Recognition of a PqqD family protein by a nanobody

A phenylalanine projects from a helix in the middle of the site, with acidic side chains along the same helix and a short strand nearby. The target is a PqqD family protein from unclassified Elusimicrobiota, possibly a single domain of it, and the binder is a nanobody. None of these binders has been made or assayed: structures and binding effects alike are computed.

Target sequence: MKIKRNNKLPWRVIDDTVYIVNPASSYLYSLNPLGRRIWDLISKPVTLEFIIDKLYSEYDVDKETLKDDIEEFFRIMGTHHLIAN

Starting nanobody: QVQLVESGGGLVQAGDSLRLSCAASGRTLSSYSMAWFRQAPGKEREFVAAIDWDGRSTYYADSVRGRFTISKDNAKNTVNLRMNSLKSEDTAIYYCAAIFRWFNGISDDPRSYNYWGQGTQVTVSS

This is the structural model for those sequences.
Amino acid sequence: MKIKRNNKLPWRVIDDTVYIVNPASSYLYSLNPLGRRIWDLISKPVTLEFIIDKLYSEYDVDKETLKDDIEEFFRIMGTHHLIAN
Amino acid sequence: QVQLVESGGGLVQAGDSLRLSCAASGRTLSSYSMAWFRQAPGKEREFVAAIDWDGRSTYYADSVRGRFTISKDNAKNTVNLRMNSLKSEDTAIYYCAAIFRWFNGISDDPRSYNYWGQGTQVTVSS
């Protein structure tokens, strides 16, 4: 399964923060620099495994902990309709 | 997923202290910034206090600053709210909330938070 941005949502980057608007609710979601890194990686459809391996190569962190955090992040993103499959 | 359960509420007199606790299960709270909100009858849910995911920064609503203290206990996987000098205006249902650390953290907007507890009642009699 590949993950990608919900391309229907307007967004922009200001000072390393991603701001994403849900037009239906007018609510503004804000991703810090680490969340932004993942937002950049899903600019085109990619697998969860690719994201885990890429971030694991970039950060000094336990891989199982990173995997759990990435899965949690995408579950939350999915709840808010910020991603598509 | 994380589940949050508040405890420690009750009926107290003005001037008393109470300590609320929010226990998390499913995931460690080290990955979340945490907040307390409260809702009095007929009012909207309002921000009370928050603590960043790493425990370094705390934030308070003006109405509680100097009286309430938020803290994290990573060993018990809890977030606590120590409430001193309680007033009748503090009467409300208190809710614990969590936001994952990869979102921008502390917000006084309830819509920013990903997870919520069911609340614990605090009643302050005069």
């Amino acid at each position: 399964m590949k993950i990608k941005r919900n391309n229907k949502l307007p967004w922009r980057v200001i000072d390393d923060t991603v701001y994403i608007v849900n037009p239906a609710s007018s609510y503004l979601y804000s991703l810090n620099p680490l969340g932004r890194r993942i937002w950049d990686l899903i600019s085109k459809p990619v697998t969860l495994e690719f994201i885990i391996d890429k971030l694991y190569s970039e950060y000094d962190v336990d891989k199982e902990t990173l995997k759990d955090d990435i899965e949690e992040f995408f579950r939350i993103m999915g709840t808010h309709h910020l991603i598509a499959n | 997923q994380v589940q949050l359960v508040e405890s420690g509420g009750g009926l107290v007199q003005a001037g008393d202290s109470l300590r609320l606790s929010c226990a998390a299960s499913g995931r460690t709270l080290s990955s979340y910034s945490m907040a307390w909100f409260r809702q009095a009858p007929g009012k909207e849910r309002e921000f009370v206090a928050a603590i960043d995911w790493d425990g370094r920064s705390t934030y308070y609503a003006d109405s509680v600053r100097g009286r309430f203290t938020i803290s994290k206990d990573n060993a018990k996987n809890t977030v606590n709210l120590r409430m001193n000098s309680l007033k009748s205006e503090d009467t409300a249902i208190y809710y614990c909330a969590a936001i994952f650390r990869w979102f921008n953290g502390i917000s006084d907007d309830p819509r920013s938070y990903n997870y919520w507890g069911q609340g614990t009642q605090v009643t302050v009699s005069s």

Numbering is sequential along each chain, not by an antibody scheme. All mutations are in the binder, positions 27 to 32 lying in CDR1 and 99 to 114 in CDR3. Each variant is built on and compared with the reference, the best design so far, which changes only where stated.

(1) Mutation p.Phe100Trp is flagged with a large drop in predicted affinity. Both rings pack against target Asp69, Glu72, Phe73 and Ile76. However, binder Arg101 loses its salt bridge to target Asp69, and binder Arg27 its hydrogen bond to the target's Asp68 backbone. The larger indole may displace its neighbours, at a cost that a new bond from binder Arg111 does not repay.

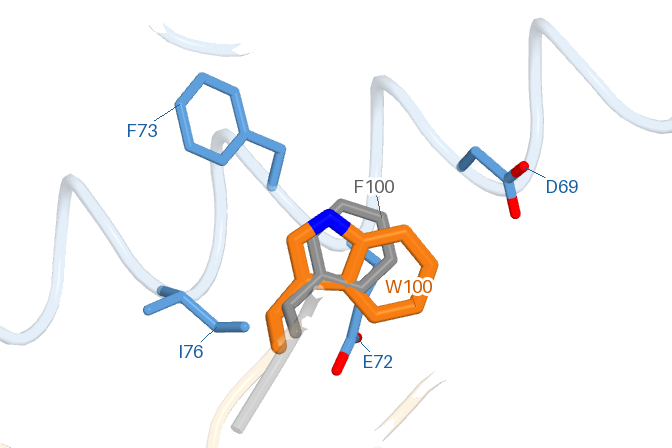
Close-up of p.Phe100Trp with target Asp69, Glu72, Phe73 and Ile76, showing the old side chain in gray, the new one in orange and target residues in blue. In every panel, a dashed line is a polar contact in that particular model; only those that persist from model to model count as bonds in the text.

(2) With p.Tyr32Leu, the predicted affinity of the binder for the target falls steeply. The tyrosine hydroxyl hydrogen-bonds to target Glu72, whereas leucine, shorter and nonpolar, makes no stable contact. The carboxylate is presumably left short of a partner.

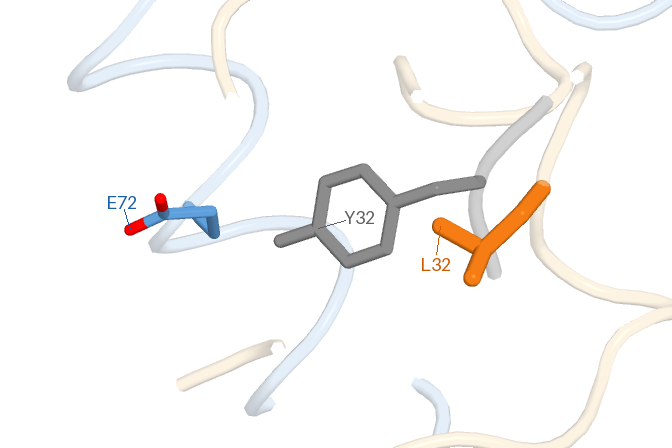
Position 32 in p.Tyr32Leu, beside target Glu72.

(3) Here p.Tyr32Lys is examined. Modelled binding is greatly diminished. Lysine replaces the hydrogen bond with a salt bridge to target Glu72, but binder Arg27 loses its own bridge to target Asp69. Taken with leucine, this suggests that the rigid ring and hydroxyl of tyrosine suit the position better than either a hydrophobic chain or a flexible charge.

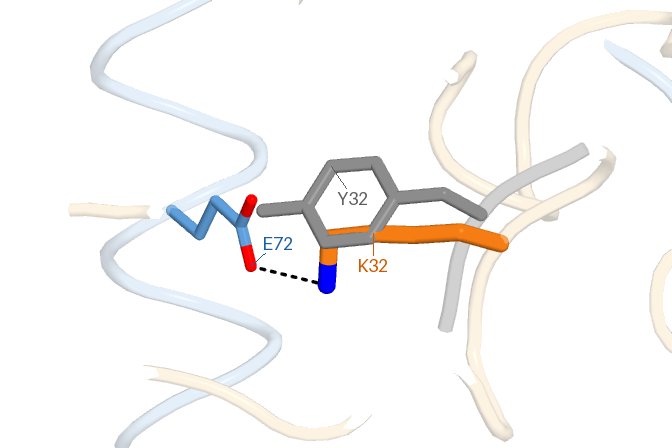
Position 32 in p.Tyr32Lys, beside target Glu72.

(4) Mutation p.Phe103Tyr registers a decline in computed affinity. Phenylalanine lies against target Leu31, Phe73, Ile76 and Met77. Tyrosine keeps most of this packing but trades the contact with Met77 for a hydrogen bond to its backbone. One bond may be too little compensation for placing a hydroxyl in such nonpolar surroundings.

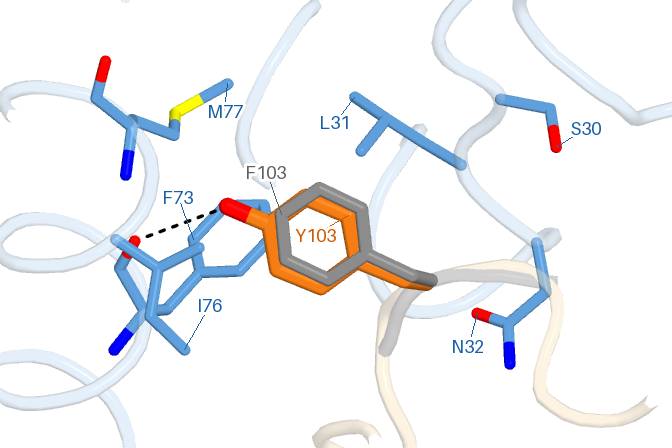
The p.Phe103Tyr site, with target Leu31, Phe73, Ile76 and Met77.

(5) With p.Arg27Lys, predicted affinity falls. Arginine forms a salt bridge with target Asp69, bonds to the Asp68 backbone and rests on Glu72; lysine only grazes Asp68 and Glu72. The charge is unchanged, so the reach and multiple donors of the guanidinium group are probably what matter.

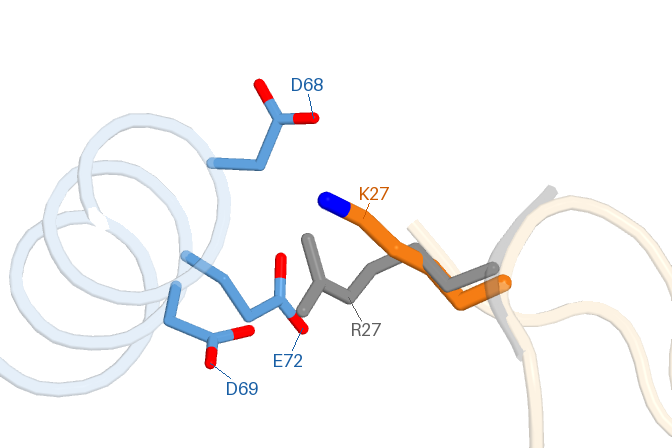
The p.Arg27Lys site, with target Asp68, Asp69 and Glu72.

(6) Here p.Asn104Phe is examined. Predicted binding is severely weakened. Asparagine hydrogen-bonds to target Ser30, pairs with it backbone to backbone and lies against Asn32. The variant cannot be placed on the target with confidence, so its contacts are unknown, although a bulky ring is plausibly ill suited to this polar strand edge.

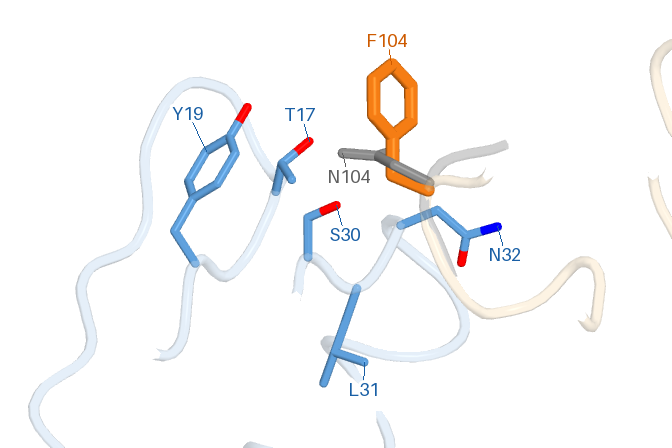
Close-up of p.Asn104Phe near target Thr17, Ser30 and Asn32.

(7) Mutation p.Asn114His is flagged with a gain in predicted affinity. Both residues pack against target Ile76, so the contacts do not explain the difference, though an imidazole offers a broader face than an amide. This variant becomes the reference.

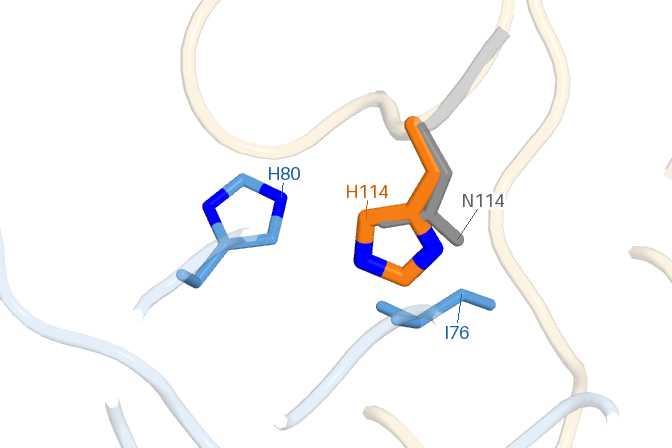
Position 114 in p.Asn114His, with target Ile76 and His80.

(8) With p.Ser112Phe, computed affinity rises. Serine hydrogen-bonds to target Tyr27, whereas phenylalanine packs on the adjacent Leu28. Binder Arg111 now pairs backbone to backbone with Leu28, and binder His114 shifts from target Ile76 to Tyr27. A closer fit to this target loop appears to outweigh the lost hydrogen bonds, including one from binder Asn104 to target Ser30. Phe112 joins His114 in the reference.

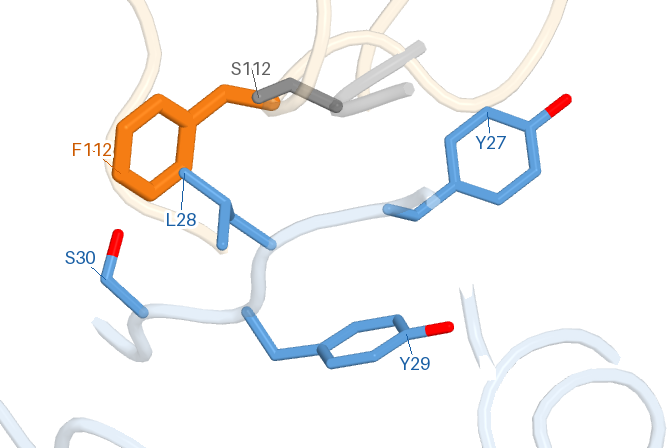
Position 112 in p.Ser112Phe, with target Tyr27, Leu28, Tyr29 and Ser30.

(9) Here p.Ser31Arg/p.Ile99Arg/p.Arg101Met is examined. Predicted binding is enhanced. Arg31 forms a salt bridge with target Asp69, where serine offered a hydrogen bond. Met101 gives up the bridge that Arg101 made to the same aspartate but retains the backbone bond to target Asn32. Position 99 has no lasting target contact before or after. A bridge to Asp69 thus moves from CDR3 to CDR1, but no single mutation can be credited. All three enter the reference.

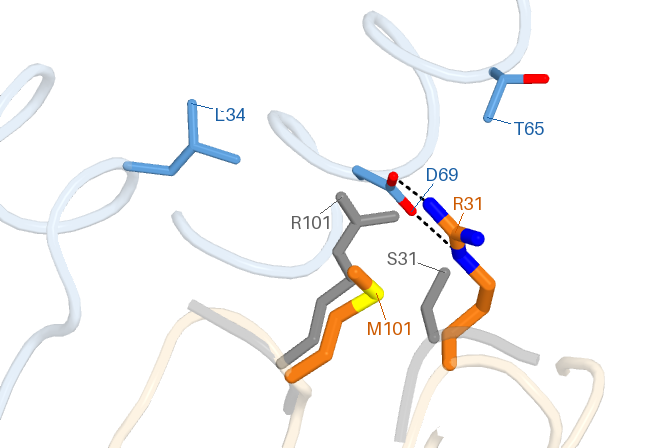
The p.Ser31Arg and p.Arg101Met sites, with target Leu34, Thr65 and Asp69.

(10) Mutation p.Trp102Tyr registers essentially no change in predicted affinity. Tryptophan lies among target Leu34, Ile38, Leu66, Asp69, Ile70 and Phe73. Tyrosine loses Leu66 and Ile70, adds Gly35 and preserves the backbone pairing with target Asn32. The pocket seems to accept either ring, and the reference keeps tryptophan.

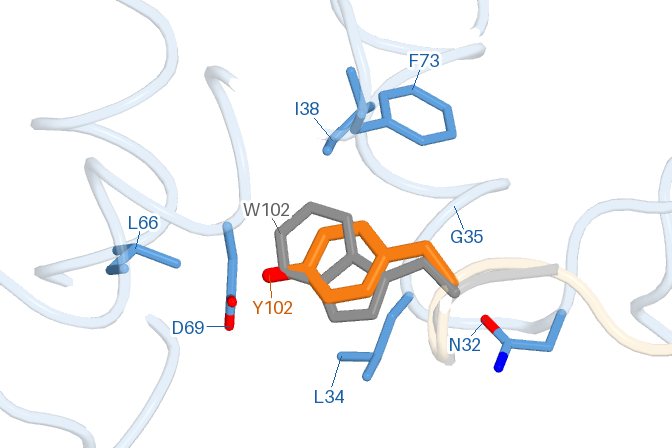
Close-up of p.Trp102Tyr among target Leu34, Gly35, Ile38, Leu66 and Phe73.

(11) With p.Phe112Asn, modelled affinity falls. Asparagine scarcely reaches target Leu28, on which the phenyl ring rested. Binder Arg111 loses its packing and backbone pairing with Leu28, and binder His114 leaves target Tyr27. The ring therefore seems to support its neighbours as well as making its own contact.

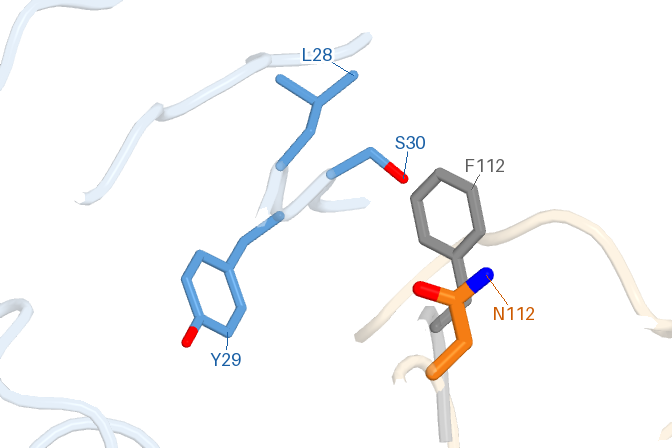
Position 112 in p.Phe112Asn, with target Leu28, Tyr29 and Ser30.

(12) Here p.Arg31Ser/p.Trp102Phe/p.Phe112Ser is examined. Computed binding is sharply reduced. Ser31 cannot sustain the salt bridge to target Asp69, and Phe102 no longer reaches target Leu66, Asp69 or Ile70. Ser112 exchanges packing on target Leu28 for a backbone bond to Tyr27. Variant 8 suggests that this last reversion contributes, but the loss cannot be apportioned.

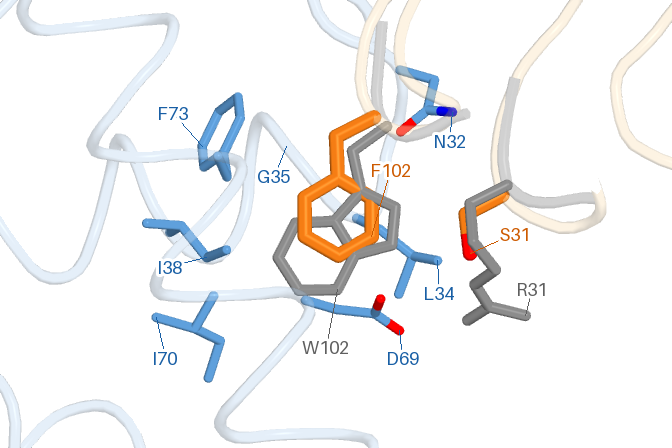
The p.Arg31Ser and p.Trp102Phe sites, with target Leu34, Ile38, Asp69, Ile70 and Phe73.

(13) Mutation p.Asn104Arg is flagged with lower predicted affinity. Arginine reproduces the contacts that asparagine now makes: hydrogen bonds to target Thr17 and Ser30, and packing on Asn32. Further along CDR3, however, binder His114 loses its hold on target Tyr27, Leu28 and Tyr29. The longer side chain may alter how the whole loop sits.

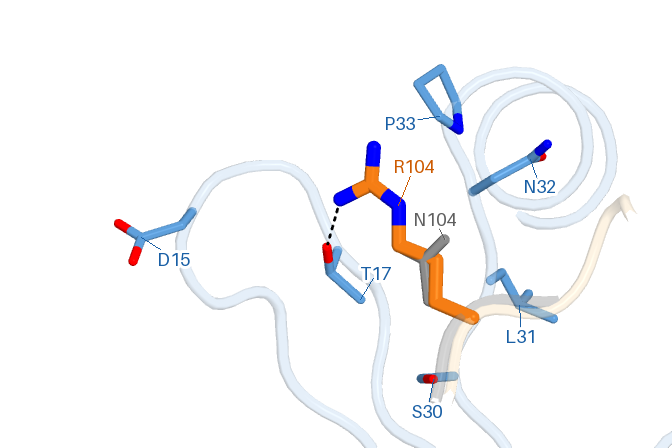
Close-up of p.Asn104Arg with target Thr17, Ser30 and Asn32.

(14) With p.His114Asn, predicted affinity falls a long way. In the current reference, histidine packs against target Tyr27, Tyr29, Ile76 and His80 and bonds to the Leu28 backbone. Asparagine retains only Ile76. The reversion agrees with variant 7 and suggests that the imidazole now ties the target's loop and helix together at the interface.

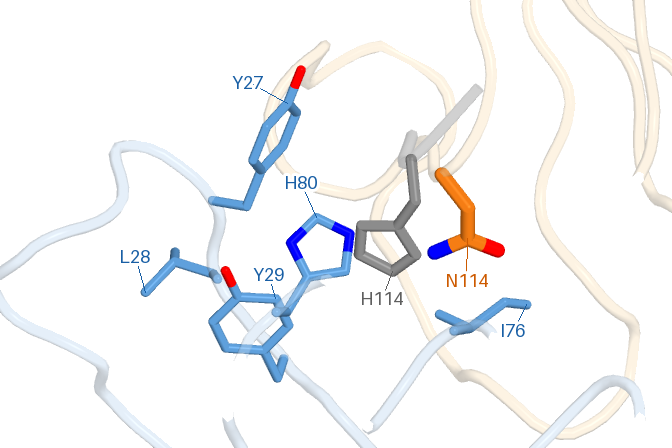
Position 114 in p.His114Asn, with target Tyr27, Leu28, Tyr29, Ile76 and His80.

(15) Here p.Phe112Trp is examined. Modelled binding is strongly diminished. The indole spreads beyond target Leu28 to Tyr29 and Ser30, yet binder Arg111 loses its backbone pairing with Leu28, and binder Asn104 loses hydrogen bonds to target Thr17 and Ser30. The extra bulk probably wedges CDR3 away from the strand.

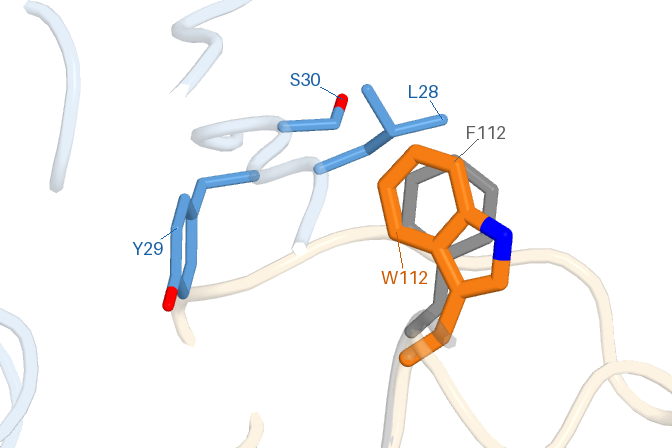
Position 112 in p.Phe112Trp, with target Leu28, Tyr29 and Ser30.

(16) The combination p.Arg31Asn/p.Asp109Glu/p.Tyr113Lys registers a large loss of predicted affinity. In the reference, Arg31 forms a salt bridge with target Asp69, while Asp109 and Tyr113 merely brush target Leu28 and Tyr27, respectively. No reliable bound arrangement emerges for the variant. Removal of the bridge is one possible cause and a reshaped CDR3 another.

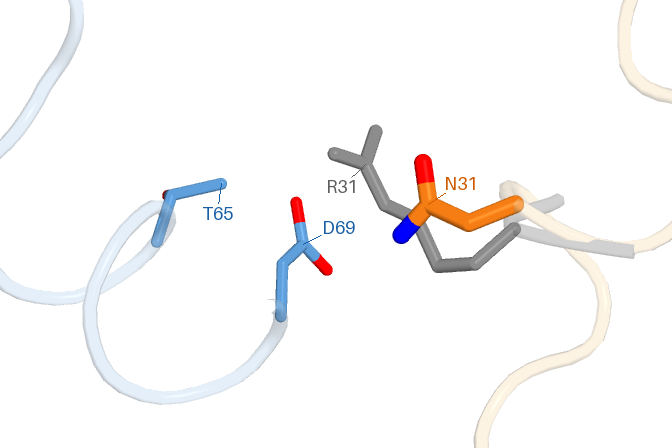
The p.Arg31Asn site near target Thr65 and Asp69, with the variant laid onto the earlier design's pose.

(17) With p.Gly105Tyr, computed affinity falls markedly. Glycine just skims target Ser30, and tyrosine finds no steady partner. Binder Asn104 loses a backbone bond to Ser30, and binder His114 loses target Tyr27 and Leu28. Glycine permits backbone angles that other residues resist, and CDR3 may need that freedom here.

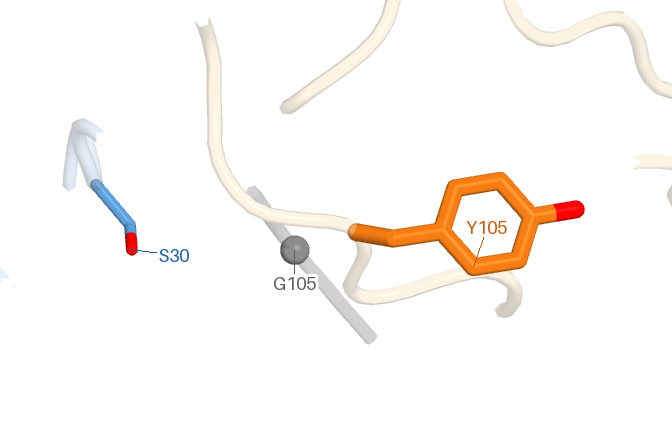
Close-up of p.Gly105Tyr beside target Ser30.

(18) Here p.Phe112Val is examined. Predicted binding is much reduced. Valine packs on target Tyr27 instead of Leu28, and binder Arg111 again loses its backbone pairing. Since serine, asparagine and tryptophan also do worse, the position appears to select for the size and shape of a phenyl ring rather than hydrophobicity alone.

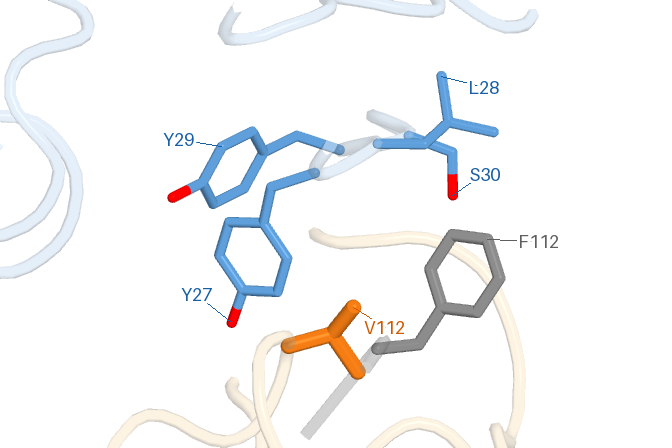
Position 112 in p.Phe112Val, with target Tyr27, Leu28, Tyr29 and Ser30.

The best design overall is variant 9, which carries p.Ser31Arg/p.Ile99Arg/p.Arg101Met/p.Ser112Phe/p.Asn114His. Its interface is modelled with confidence, and it is predicted to bind far better than the starting nanobody.

Final nanobody: QVQLVESGGGLVQAGDSLRLSCAASGRTLSRYSMAWFRQAPGKEREFVAAIDWDGRSTYYADSVRGRFTISKDNAKNTVNLRMNSLKSEDTAIYYCAARFMWFNGISDDPRFYHYWGQGTQVTVSS

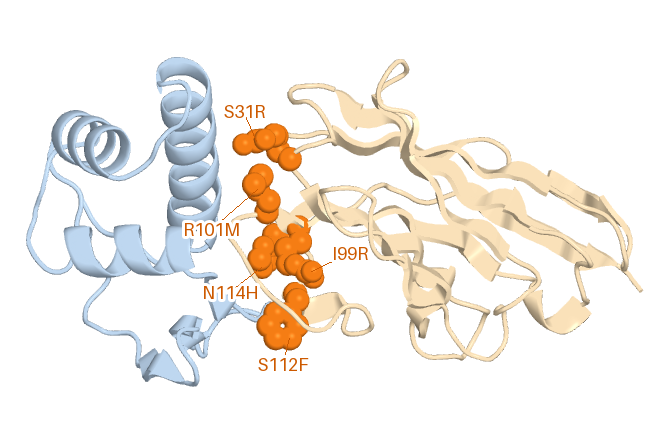
The final complex, with the target in pale blue, the binder in pale orange and the side chains that differ from the start as orange spheres.

For this target, the predictions favor an aromatic CDR3 core around target Phe73: phenylalanine at binder positions 100 and 103, and tryptophan or tyrosine at 102. Target Asp69 and Glu72 are best met by binder Arg27 and Tyr32, with Arg31 adding a salt bridge that is supported only in combination with other mutations. Along the target's strand and adjoining loop, the models prefer compact, polar Asn104, glycine at 105, a phenyl ring at 112 against target Leu28, and histidine at 114 between target Tyr27 and Ile76.

The predictions disfavor larger side chains at binder positions 100, 104, 105 and 112, smaller ones at 112 and 114, a hydroxyl at 103, lysine at 27 or 32, and leucine at 32. A new contact is of little value here when it disturbs the neighbouring salt bridges or the backbone pairing with target Leu28 and Ser30.